Computed Effects of Mutations in a Minibinder Against a DapH/DapD/GlmU-Related Protein

The binder covered a surface of the target made of strands and the loops beside them. Exposed strand backbone offered hydrogen bonds, nonpolar and aromatic side chains formed a greasy patch, and several arginines lay around it. The target was a DapH/DapD/GlmU-related protein from Actinomycetes, possibly one domain of it. All structures and binding outcomes reported here were computed; none was measured.

Target sequence: MAERVFINQGCTFLDYVGIRLSRGVMVGPKATFITIGHPVDPQERRRFLTGAPINVAENVWIGAGAMILPGVSIGRDAVVAAGAVVAEDVPARSLVAGPKAAVRREW

Starting binder sequence: SHIVVNLDGDELEMDADFYPFTLTAELGDYEVEIISTRDEIVVRVDGRIIQIIYRDGEVEDFH

Co-folded model of the target and the binder:
């Protein structure tokens, strides 16, 4: 079966350090990938950019409107529910959901 | 701009706008890079440029 990497309409890549999608990845519309930011400390906020890459393993489905934050790795066969905000790594073969994304199912 | 890259039956498909980003995708045994700027989008496969898409709609293809 032929493998496909598909990125639907309206996705945003706010990137400076790299976003990697493995084979079979499907990305829903209006998903956002962010690899950069600023320090949260007000004293440091304007001094430098922070950055960490995003890696998406094989056969991951990223739901519509999901937001993937800097440094996140998403394990193979995982699903990111629509609208999820993912600030931490996602285990393989799991579903994460919610604005503070958490594992809801595994397989 | 609509981008389709087909390599040995495996396919990358996306819409990309002209703003700076770099996306790397695995497609079978190939590594595909989509490098976007304000003026052009460059498609590279295993480090070789195979296509350049310009903001005005012109497309340049390479072997």
């Amino acid at each position: 079966m032929a493998e496909r990497v598909f990125i639907n309409q309206g996705c945003t890549f706010l990137d400076y350090v790299g976003i990697r999608l493995s084979r079979g990845v499907m990305v829903g519309p209006k998903a956002t990938f962010i690899t950069i930011g600023h320090p949260v400390d007000p004293q440091e906020r304007r001094r430098f950019l922070t950055g960490a890459p995003i890696n998406v393993a094989e056969n991951v489905w990223i739901g519509a409107g999901a937001m993937i934050l800097p440094g996140v790795s998403i394990g193979r066969d995982a699903v990111v529910a629509a609208g999820a905000v993912v600030a931490e790594d996602v285990p393989a073969r799991s579903l994460v959901a919610g604005p503070k994304a958490a594992v809801r199912r595994e397989w | 701009s609509h981008i389709v890259v087909n390599l040995d039956g495996d396919e990358l498909e996306m819409d990309a706008d002209f703003y700076p980003f770099t996306l790397t995708a695995e497609l079978g045994d190939y590594e595909v890079e989509i490098i976007s700027t304000r003026d052009e989008i460059v498609v590279r496969v295993d480090g070789r440029i195979i296509q350049i898409i310009y903001r005005d709609g012109e497309v340049e293809d390479f072997h």

In the starting model, two neighboring binder strands made most of the interface. Strand 2 (Asp10 to Asp15) paired through its backbone with target residues Glu3, Val5 and Ile7, while strand 3 (from Phe21) paired with target Ile19 and Leu21. Binder Phe21 and Leu23 lay against target Phe13, and binder Glu11, Glu13, Glu26 and Glu31 formed salt bridges with target Arg4 or Arg20. The starting binder served as the first parent sequence, and each candidate was compared with the parent current at that point.

Candidate 1 carried the mutation Thr22 to Ser, in strand 3. The binder with this mutation was expected to bind the target less avidly than the parent sequence, which was retained. Thr22 had only grazed target Asp15 and Ile19. Ser22 gained a hydrogen bond from its backbone to Asp15, but binder Tyr19 lost its hydrogen bond to the Phe13 backbone and binder Leu23 lost its packing on Phe13. Serine lacks threonine's methyl group, and that smaller nonpolar surface may have suited the site less well.

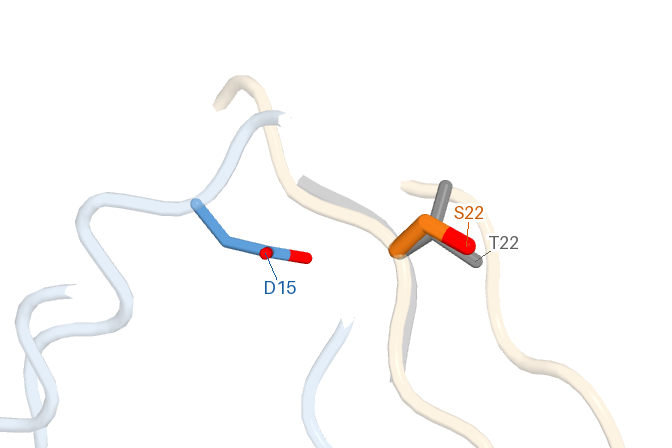
Close-up of Thr22 to Ser near target Asp15, with the old side chain in gray, the new one in orange and the target in blue. Here and below, any dashes link polar atoms that lie close in one sampled model; the text counts only contacts that most of the models share.

Candidate 2 carried the mutation Asp17 to Pro, in the loop between strands 2 and 3. In simulations of the complex, this variant was predicted to bind more favorably than the parent sequence, and Pro17 was carried forward. Asp17 had made no steady contact with the target, whereas Pro17 packed on target Phe13. Binder Tyr19 also packed there, and the Thr22 backbone gained hydrogen bonds with target Asp15 and Ile19, although Leu23 lost its contact with Ile19. A plausible reason is that a nonpolar ring suits the aromatic Phe13 better than a charged side chain does.

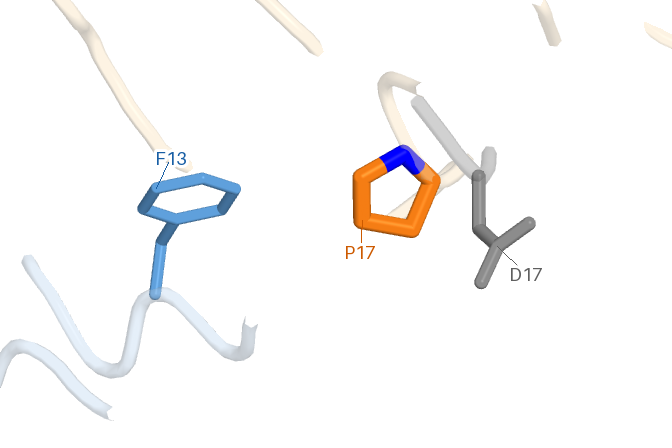
Close-up of Asp17 to Pro near target Phe13.

Candidate 3 carried the mutation Thr22 to Ser again, now in the parent sequence containing Pro17. Binding to the target was the property assessed, and the variant was predicted to bind less strongly than the parent sequence, which stayed in place. Thr22 had hydrogen bonded through its backbone with target Asp15 and Ile19; Ser22 kept only the bond to Asp15. As before, the missing methyl group may have left the strand less well held against the target.

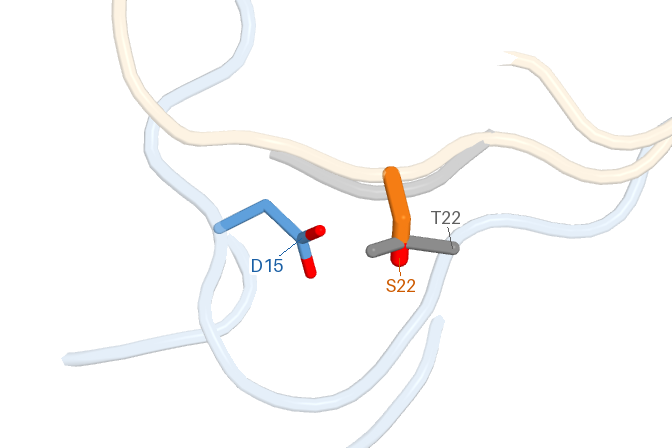
Close-up of Thr22 to Ser, in the background containing Pro17, near target Asp15.

Candidate 4 carried the mutation Pro20 to Met, at the end of the loop leading into strand 3. With this change introduced, binding was predicted to weaken, and Pro20 was kept. Proline had only skimmed target Phe13 and Asp15, while Met20 packed on target Tyr16. Binder Asp10 also no longer sat close to the like-charged Glu3 of the target. Neither change looks harmful, so the contacts do not explain the result.

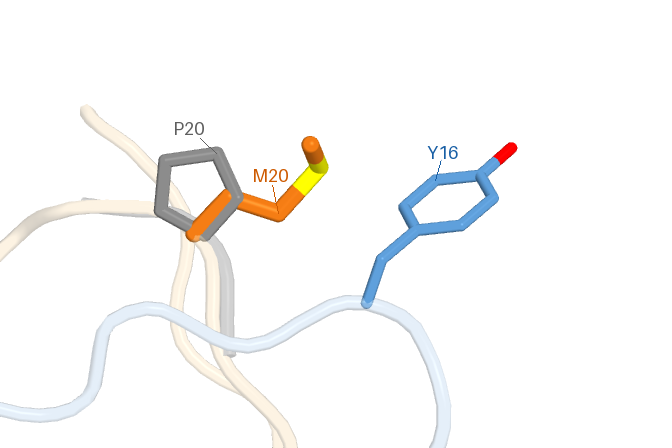
Close-up of Pro20 to Met near target Tyr16.

Candidate 5 carried the mutation Met14 to Tyr, in strand 2. The binder with Tyr14 was expected to bind the target far less avidly than the parent sequence, so Met14 was retained. Met14 had packed on target Ile7 and Phe13. With tyrosine, the model could not place the interface with confidence, so no replacement contacts can be described. Tyrosine's rigid ring and polar hydroxyl may have been a poor match for a nonpolar site occupied by a flexible methionine.

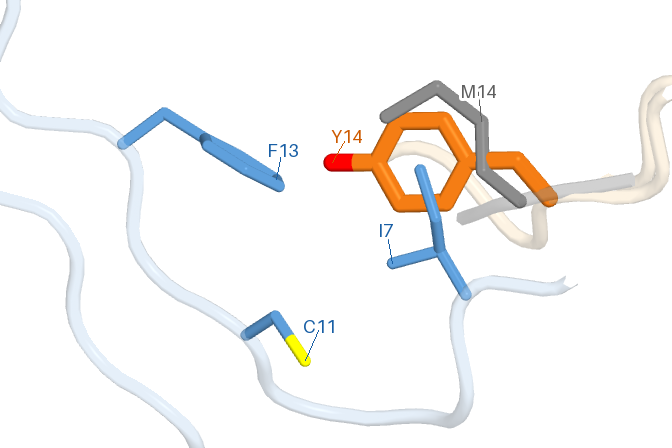
Close-up of Met14 to Tyr near target Ile7, Cys11 and Phe13.

Candidate 6 carried the mutation Glu26 to Arg, in strand 3. In simulations of the complex, this variant was predicted to bind less favorably than the parent sequence, which was unchanged. Glu26 had formed a salt bridge with target Arg20, packed on Arg20 and Ser22, hydrogen bonded to Ser22, and paired through its backbone with Leu21 and Arg23. Arg26 kept only the backbone pairing with Leu21. The likely reason is charge: a positive side chain was placed beside two target arginines.

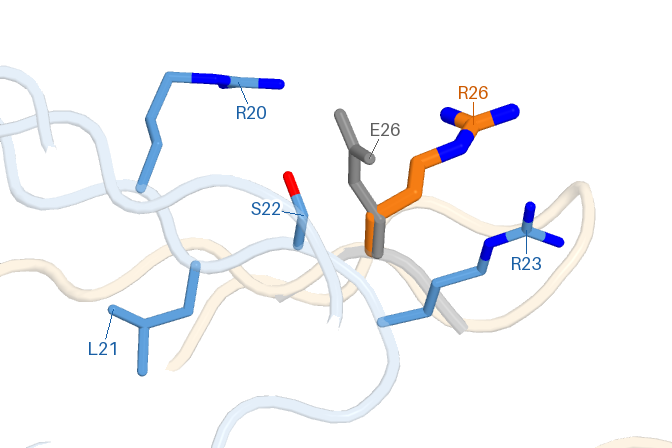
Close-up of Glu26 to Arg near target Arg20, Leu21, Ser22 and Arg23.

Candidate 7 carried the mutation Leu23 to Arg, in the middle of strand 3. Binding to the target was again the property assessed, and the variant was predicted to bind far less strongly than the parent sequence, so Leu23 stayed. Leu23 had packed on target Ile7, Phe13 and Leu21. The arginine variant gave no reliable placement at the interface. A charged side chain would be expected to fit poorly among these nonpolar neighbors.

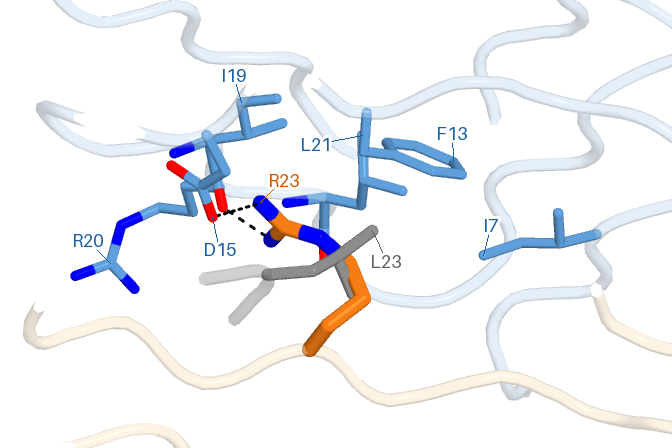
Close-up of Leu23 to Arg near target Ile7, Phe13, Asp15, Ile19, Arg20 and Leu21.

Candidate 8 combined Leu12 to Gln, Tyr19 to Pro and Thr24 to Ile. With all three introduced, binding was predicted to weaken greatly, and none was kept. In the parent sequence, Leu12 packed on target Val5, Tyr19 packed on Phe13 and hydrogen bonded to its backbone, and Thr24 packed on Arg20 while pairing through its backbone with Ile19 and Leu21. The variant's interface was not confidently modeled. Glutamine is a polar substitute beside Val5, and proline cannot supply tyrosine's hydroxyl, but the share of each mutation remains unknown.

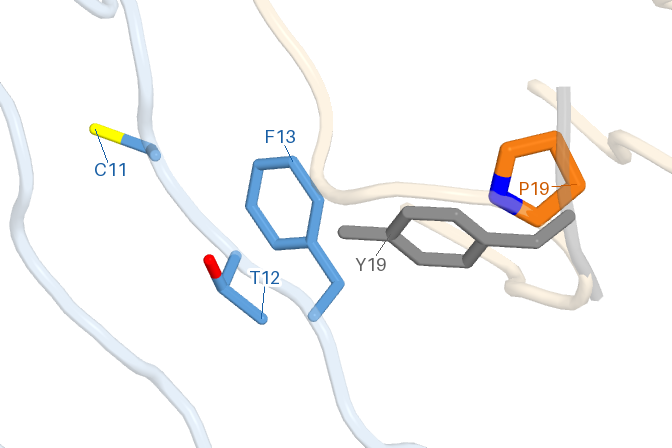
Close-up of Tyr19 to Pro, laid onto the earlier design's pose, near target Cys11, Thr12 and Phe13.

Candidate 9 combined Asp10 to Glu, Glu26 to Ile and Glu31 to Arg. The binder with these mutations was expected to bind the target less avidly than the parent sequence, which was retained. Glu10 gained a salt bridge with target Arg23 but lost the hydrogen bond that Asp10 had made to the Glu3 backbone. Ile26 kept its packing and backbone pairing but lost the salt bridge with Arg20, and Arg31 replaced another acid that had paired with Arg20. Removing two negative charges near that arginine may have contributed, though the mutations were not separated.

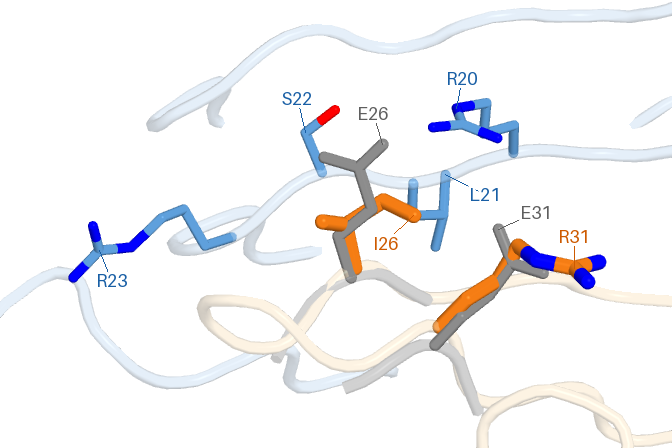
Close-up of Glu26 to Ile and Glu31 to Arg near target Arg20, Leu21, Ser22 and Arg23.

Candidate 10 combined Pro20 to Arg, Thr24 to Val and Glu26 to Gln. In simulations of the complex, this variant was predicted to bind less favorably than the parent sequence, so all three original residues remained. Arg20 of the binder packed on target Tyr16, and Val24 kept every listed contact of Thr24. Gln26 still packed on Ser22 and paired with Leu21, but lost the salt bridge with target Arg20. Neutral glutamine cannot replace glutamate's charge, which may explain part of the loss; the trio does not show how much.

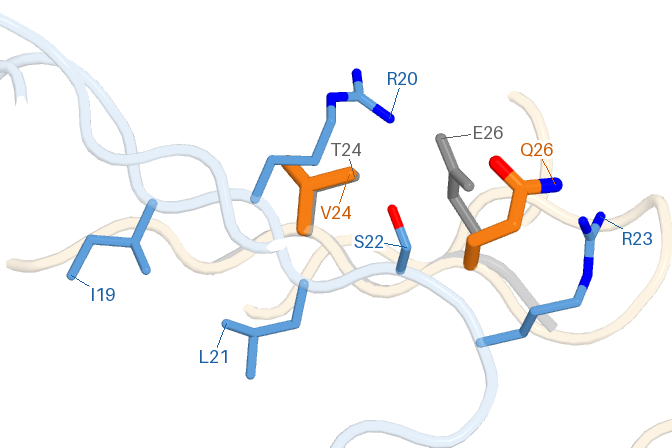
Close-up of Glu26 to Gln and Thr24 to Val near target Ile19, Arg20, Leu21, Ser22 and Arg23.

Candidate 11 combined Glu13 to Val, Met14 to Phe and Asp15 to Gln, all in strand 2. The variant was predicted to bind far less strongly than the parent sequence, which carried on unaltered. Glu13 had formed a salt bridge with target Arg4, packed on Phe6 and paired through its backbone with Val5 and Ile7. Met14 had packed on Ile7 and Phe13, while Asp15 had only lightly approached Ile7 and Gln9. No trustworthy interface was obtained for the variant. Valine cannot form the salt bridge with Arg4, but the damage cannot be assigned to any one mutation.

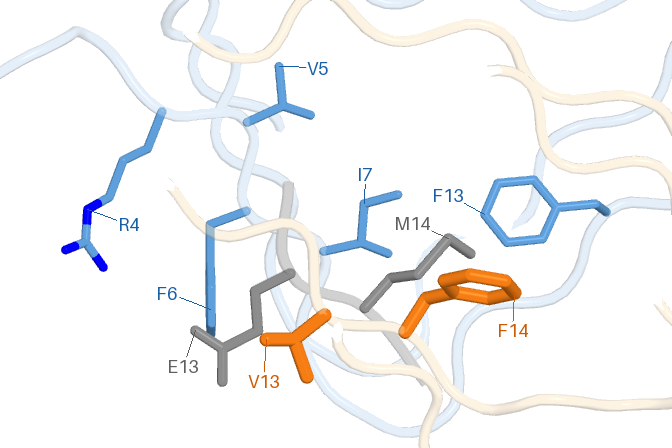
Close-up of Glu13 to Val and Met14 to Phe near target Arg4, Val5, Phe6, Ile7 and Phe13.

Candidate 12 combined Asp15 to Glu, Leu23 to Ile and Ala25 to Met. With these introduced, binding was predicted to weaken greatly, and none was adopted. Ile23 kept Phe13 and Leu21 and gained Ile19, but lost Ile7; Met25 packed on target Leu21 instead of Val5. Binder Pro20 gained contacts with target Asp15 and Tyr16, while Pro17 and Tyr19 lost theirs with Phe13. The larger methionine may have disturbed the fit, although the trio leaves this open.

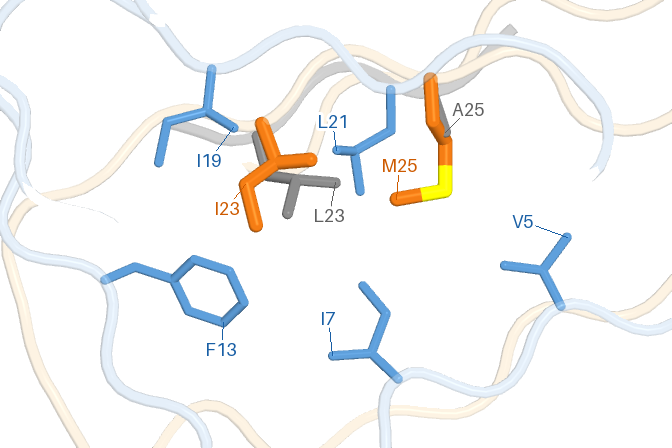
Close-up of Leu23 to Ile and Ala25 to Met near target Val5, Ile7, Phe13, Ile19 and Leu21.

Candidate 13 carried the mutation Tyr19 to Trp, in the loop before strand 3. The binder with Trp19 was expected to bind the target less avidly than the parent sequence, and Tyr19 was retained. Tyr19 had packed on target Phe13 and hydrogen bonded to its backbone. Trp19 lost both contacts and only brushed Phe13 and Leu14. Its larger side chain may not have fitted the space that tyrosine used.

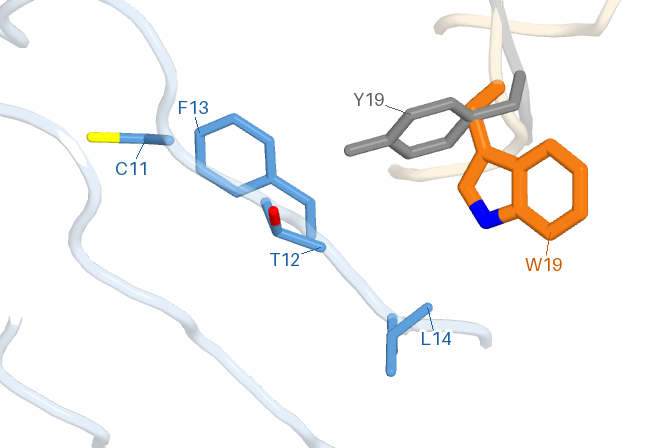
Close-up of Tyr19 to Trp near target Cys11, Thr12, Phe13 and Leu14.

Candidate 14 combined Glu11 to Asp, Glu13 to Lys and Ala25 to Glu. In simulations of the complex, this variant was predicted to bind far less favorably than the parent sequence, which was kept. Glu11 and Glu13 had both formed salt bridges with target Arg4 and paired with the target's backbone, while Ala25 had packed on Val5. The new interface could not be modeled with confidence. Lys13 would bring like charge toward Arg4, and Glu25 would set a charge beside Val5; either could have hurt, but neither was tested alone.

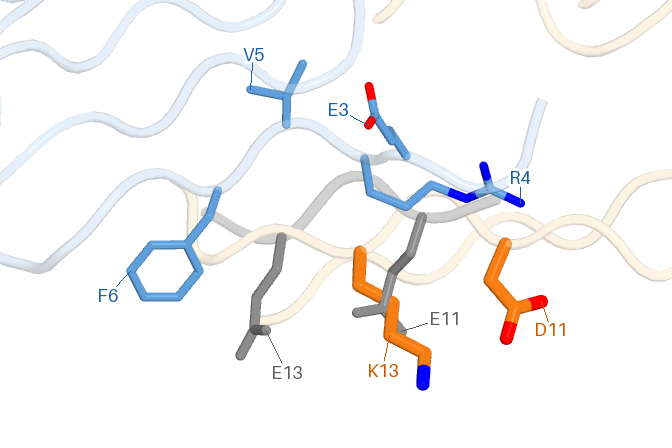
Close-up of Glu13 to Lys and Glu11 to Asp near target Glu3, Arg4, Val5 and Phe6.

Candidate 15 combined Glu11 to Ile, Leu12 to Phe and Tyr19 to Val. The variant was predicted to bind more strongly than the parent sequence, and all three mutations were carried forward. Ile11 gave up the salt bridge with target Arg4 but kept its backbone pairing with Glu3 and Val5. Phe12 packed on Ile7 as well as Val5, whereas Val19 only grazed Phe13. Elsewhere, binder Glu26 gained a salt bridge with Arg23 but lost its packing on Arg20 and its hydrogen bond to Ser22. The larger nonpolar surface of Phe12 may have helped, but the trio alone does not settle the credit.

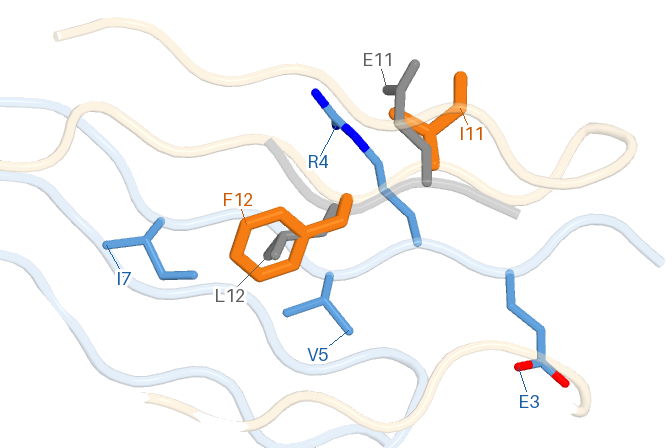
Close-up of Glu11 to Ile and Leu12 to Phe near target Glu3, Arg4, Val5 and Ile7.

Candidate 16 carried the mutation Phe12 to Leu, reversing one member of that trio. With leucine restored, binding was predicted to weaken, so Phe12 was retained. Leu12 still packed on target Val5 but lost Ile7. Binder Glu26 regained its hydrogen bond to Ser22 but lost the salt bridge with Arg23, and Leu27 lost its contact with Glu3. Phenylalanine's greater nonpolar surface probably mattered here, since this comparison changed position 12 alone.

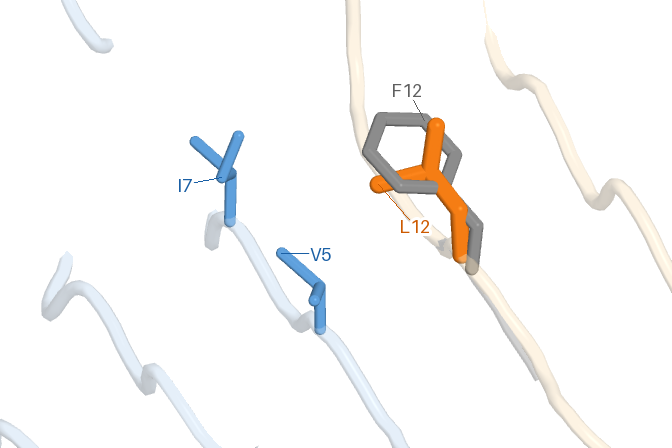
Close-up of Phe12 to Leu near target Val5 and Ile7.

Candidate 17 carried the mutation Phe21 to Asn, at the start of strand 3. The binder with Asn21 was expected to bind the target far less avidly than the parent sequence, and Phe21 was kept. Phe21 had packed on target Phe13 and Asp15; the asparagine variant yielded no dependable interface model. The likely reason is that a small polar side chain cannot replace the aromatic surface that phenylalanine offered to Phe13.

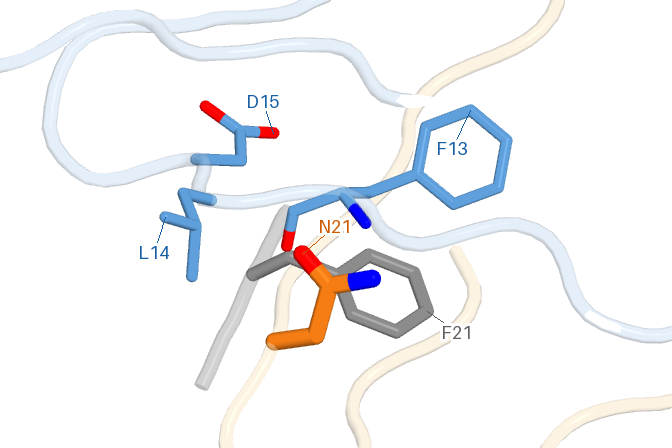
Close-up of Phe21 to Asn near target Phe13, Leu14 and Asp15.

The best design overall was therefore the parent sequence carrying Ile11, Phe12, Pro17 and Val19. It was predicted to bind far better than the starting binder, with a confidently modeled interface.

Final binder sequence: SHIVVNLDGDIFEMDAPFVPFTLTAELGDYEVEIISTRDEIVVRVDGRIIQIIYRDGEVEDFH

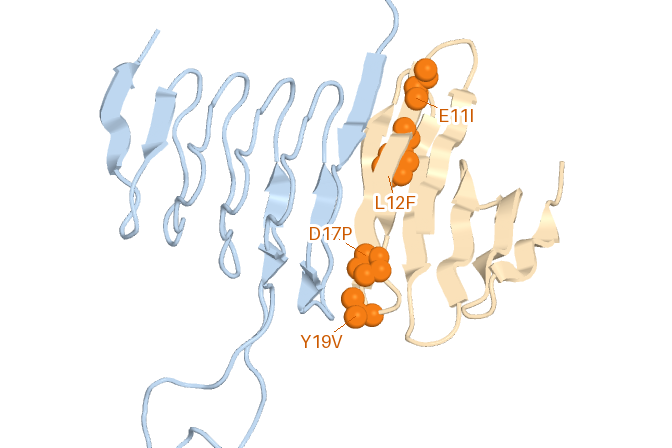
The whole final complex, with the target in pale blue, the binder in pale orange and the side chains that differ from the start as orange spheres.

Taken together, the predictions favored a binder that pairs its strands 2 and 3 with the target's exposed backbone and covers the nonpolar patch beside it. Around target Phe13, they favored Phe21, Leu23, Met14 and Pro17. Asparagine at 21, arginine at 23 and tyrosine at 14 each carried a large predicted cost when tested alone. At position 12, a large nonpolar side chain was favored, with phenylalanine ahead of leucine against Val5 and Ile7. Thr22 was preferred to serine in both backgrounds.

Near target Arg20 and Arg23, the predictions favored an acid at position 26. Arginine there was unfavorable alone, while isoleucine and glutamine appeared only in weaker combinations. Glu31 and Glu13 also made salt bridges, with Arg20 and Arg4 respectively, but their replacements were never isolated. The salt bridge from position 11 seemed dispensable, since Ile11 belonged to an improved trio.

Some positions remain less clear. Tryptophan at 19 was unfavorable, yet valine was accepted alongside other changes despite losing the same tyrosine contacts. Pro20 was preferred to methionine for reasons the contacts do not reveal. Small Ala25 remained beside Val5, and its larger or charged replacements occurred only in poor combinations. The predictions therefore advise against placing charge or small polar groups in the nonpolar patch, and against positive charge beside the target's arginines.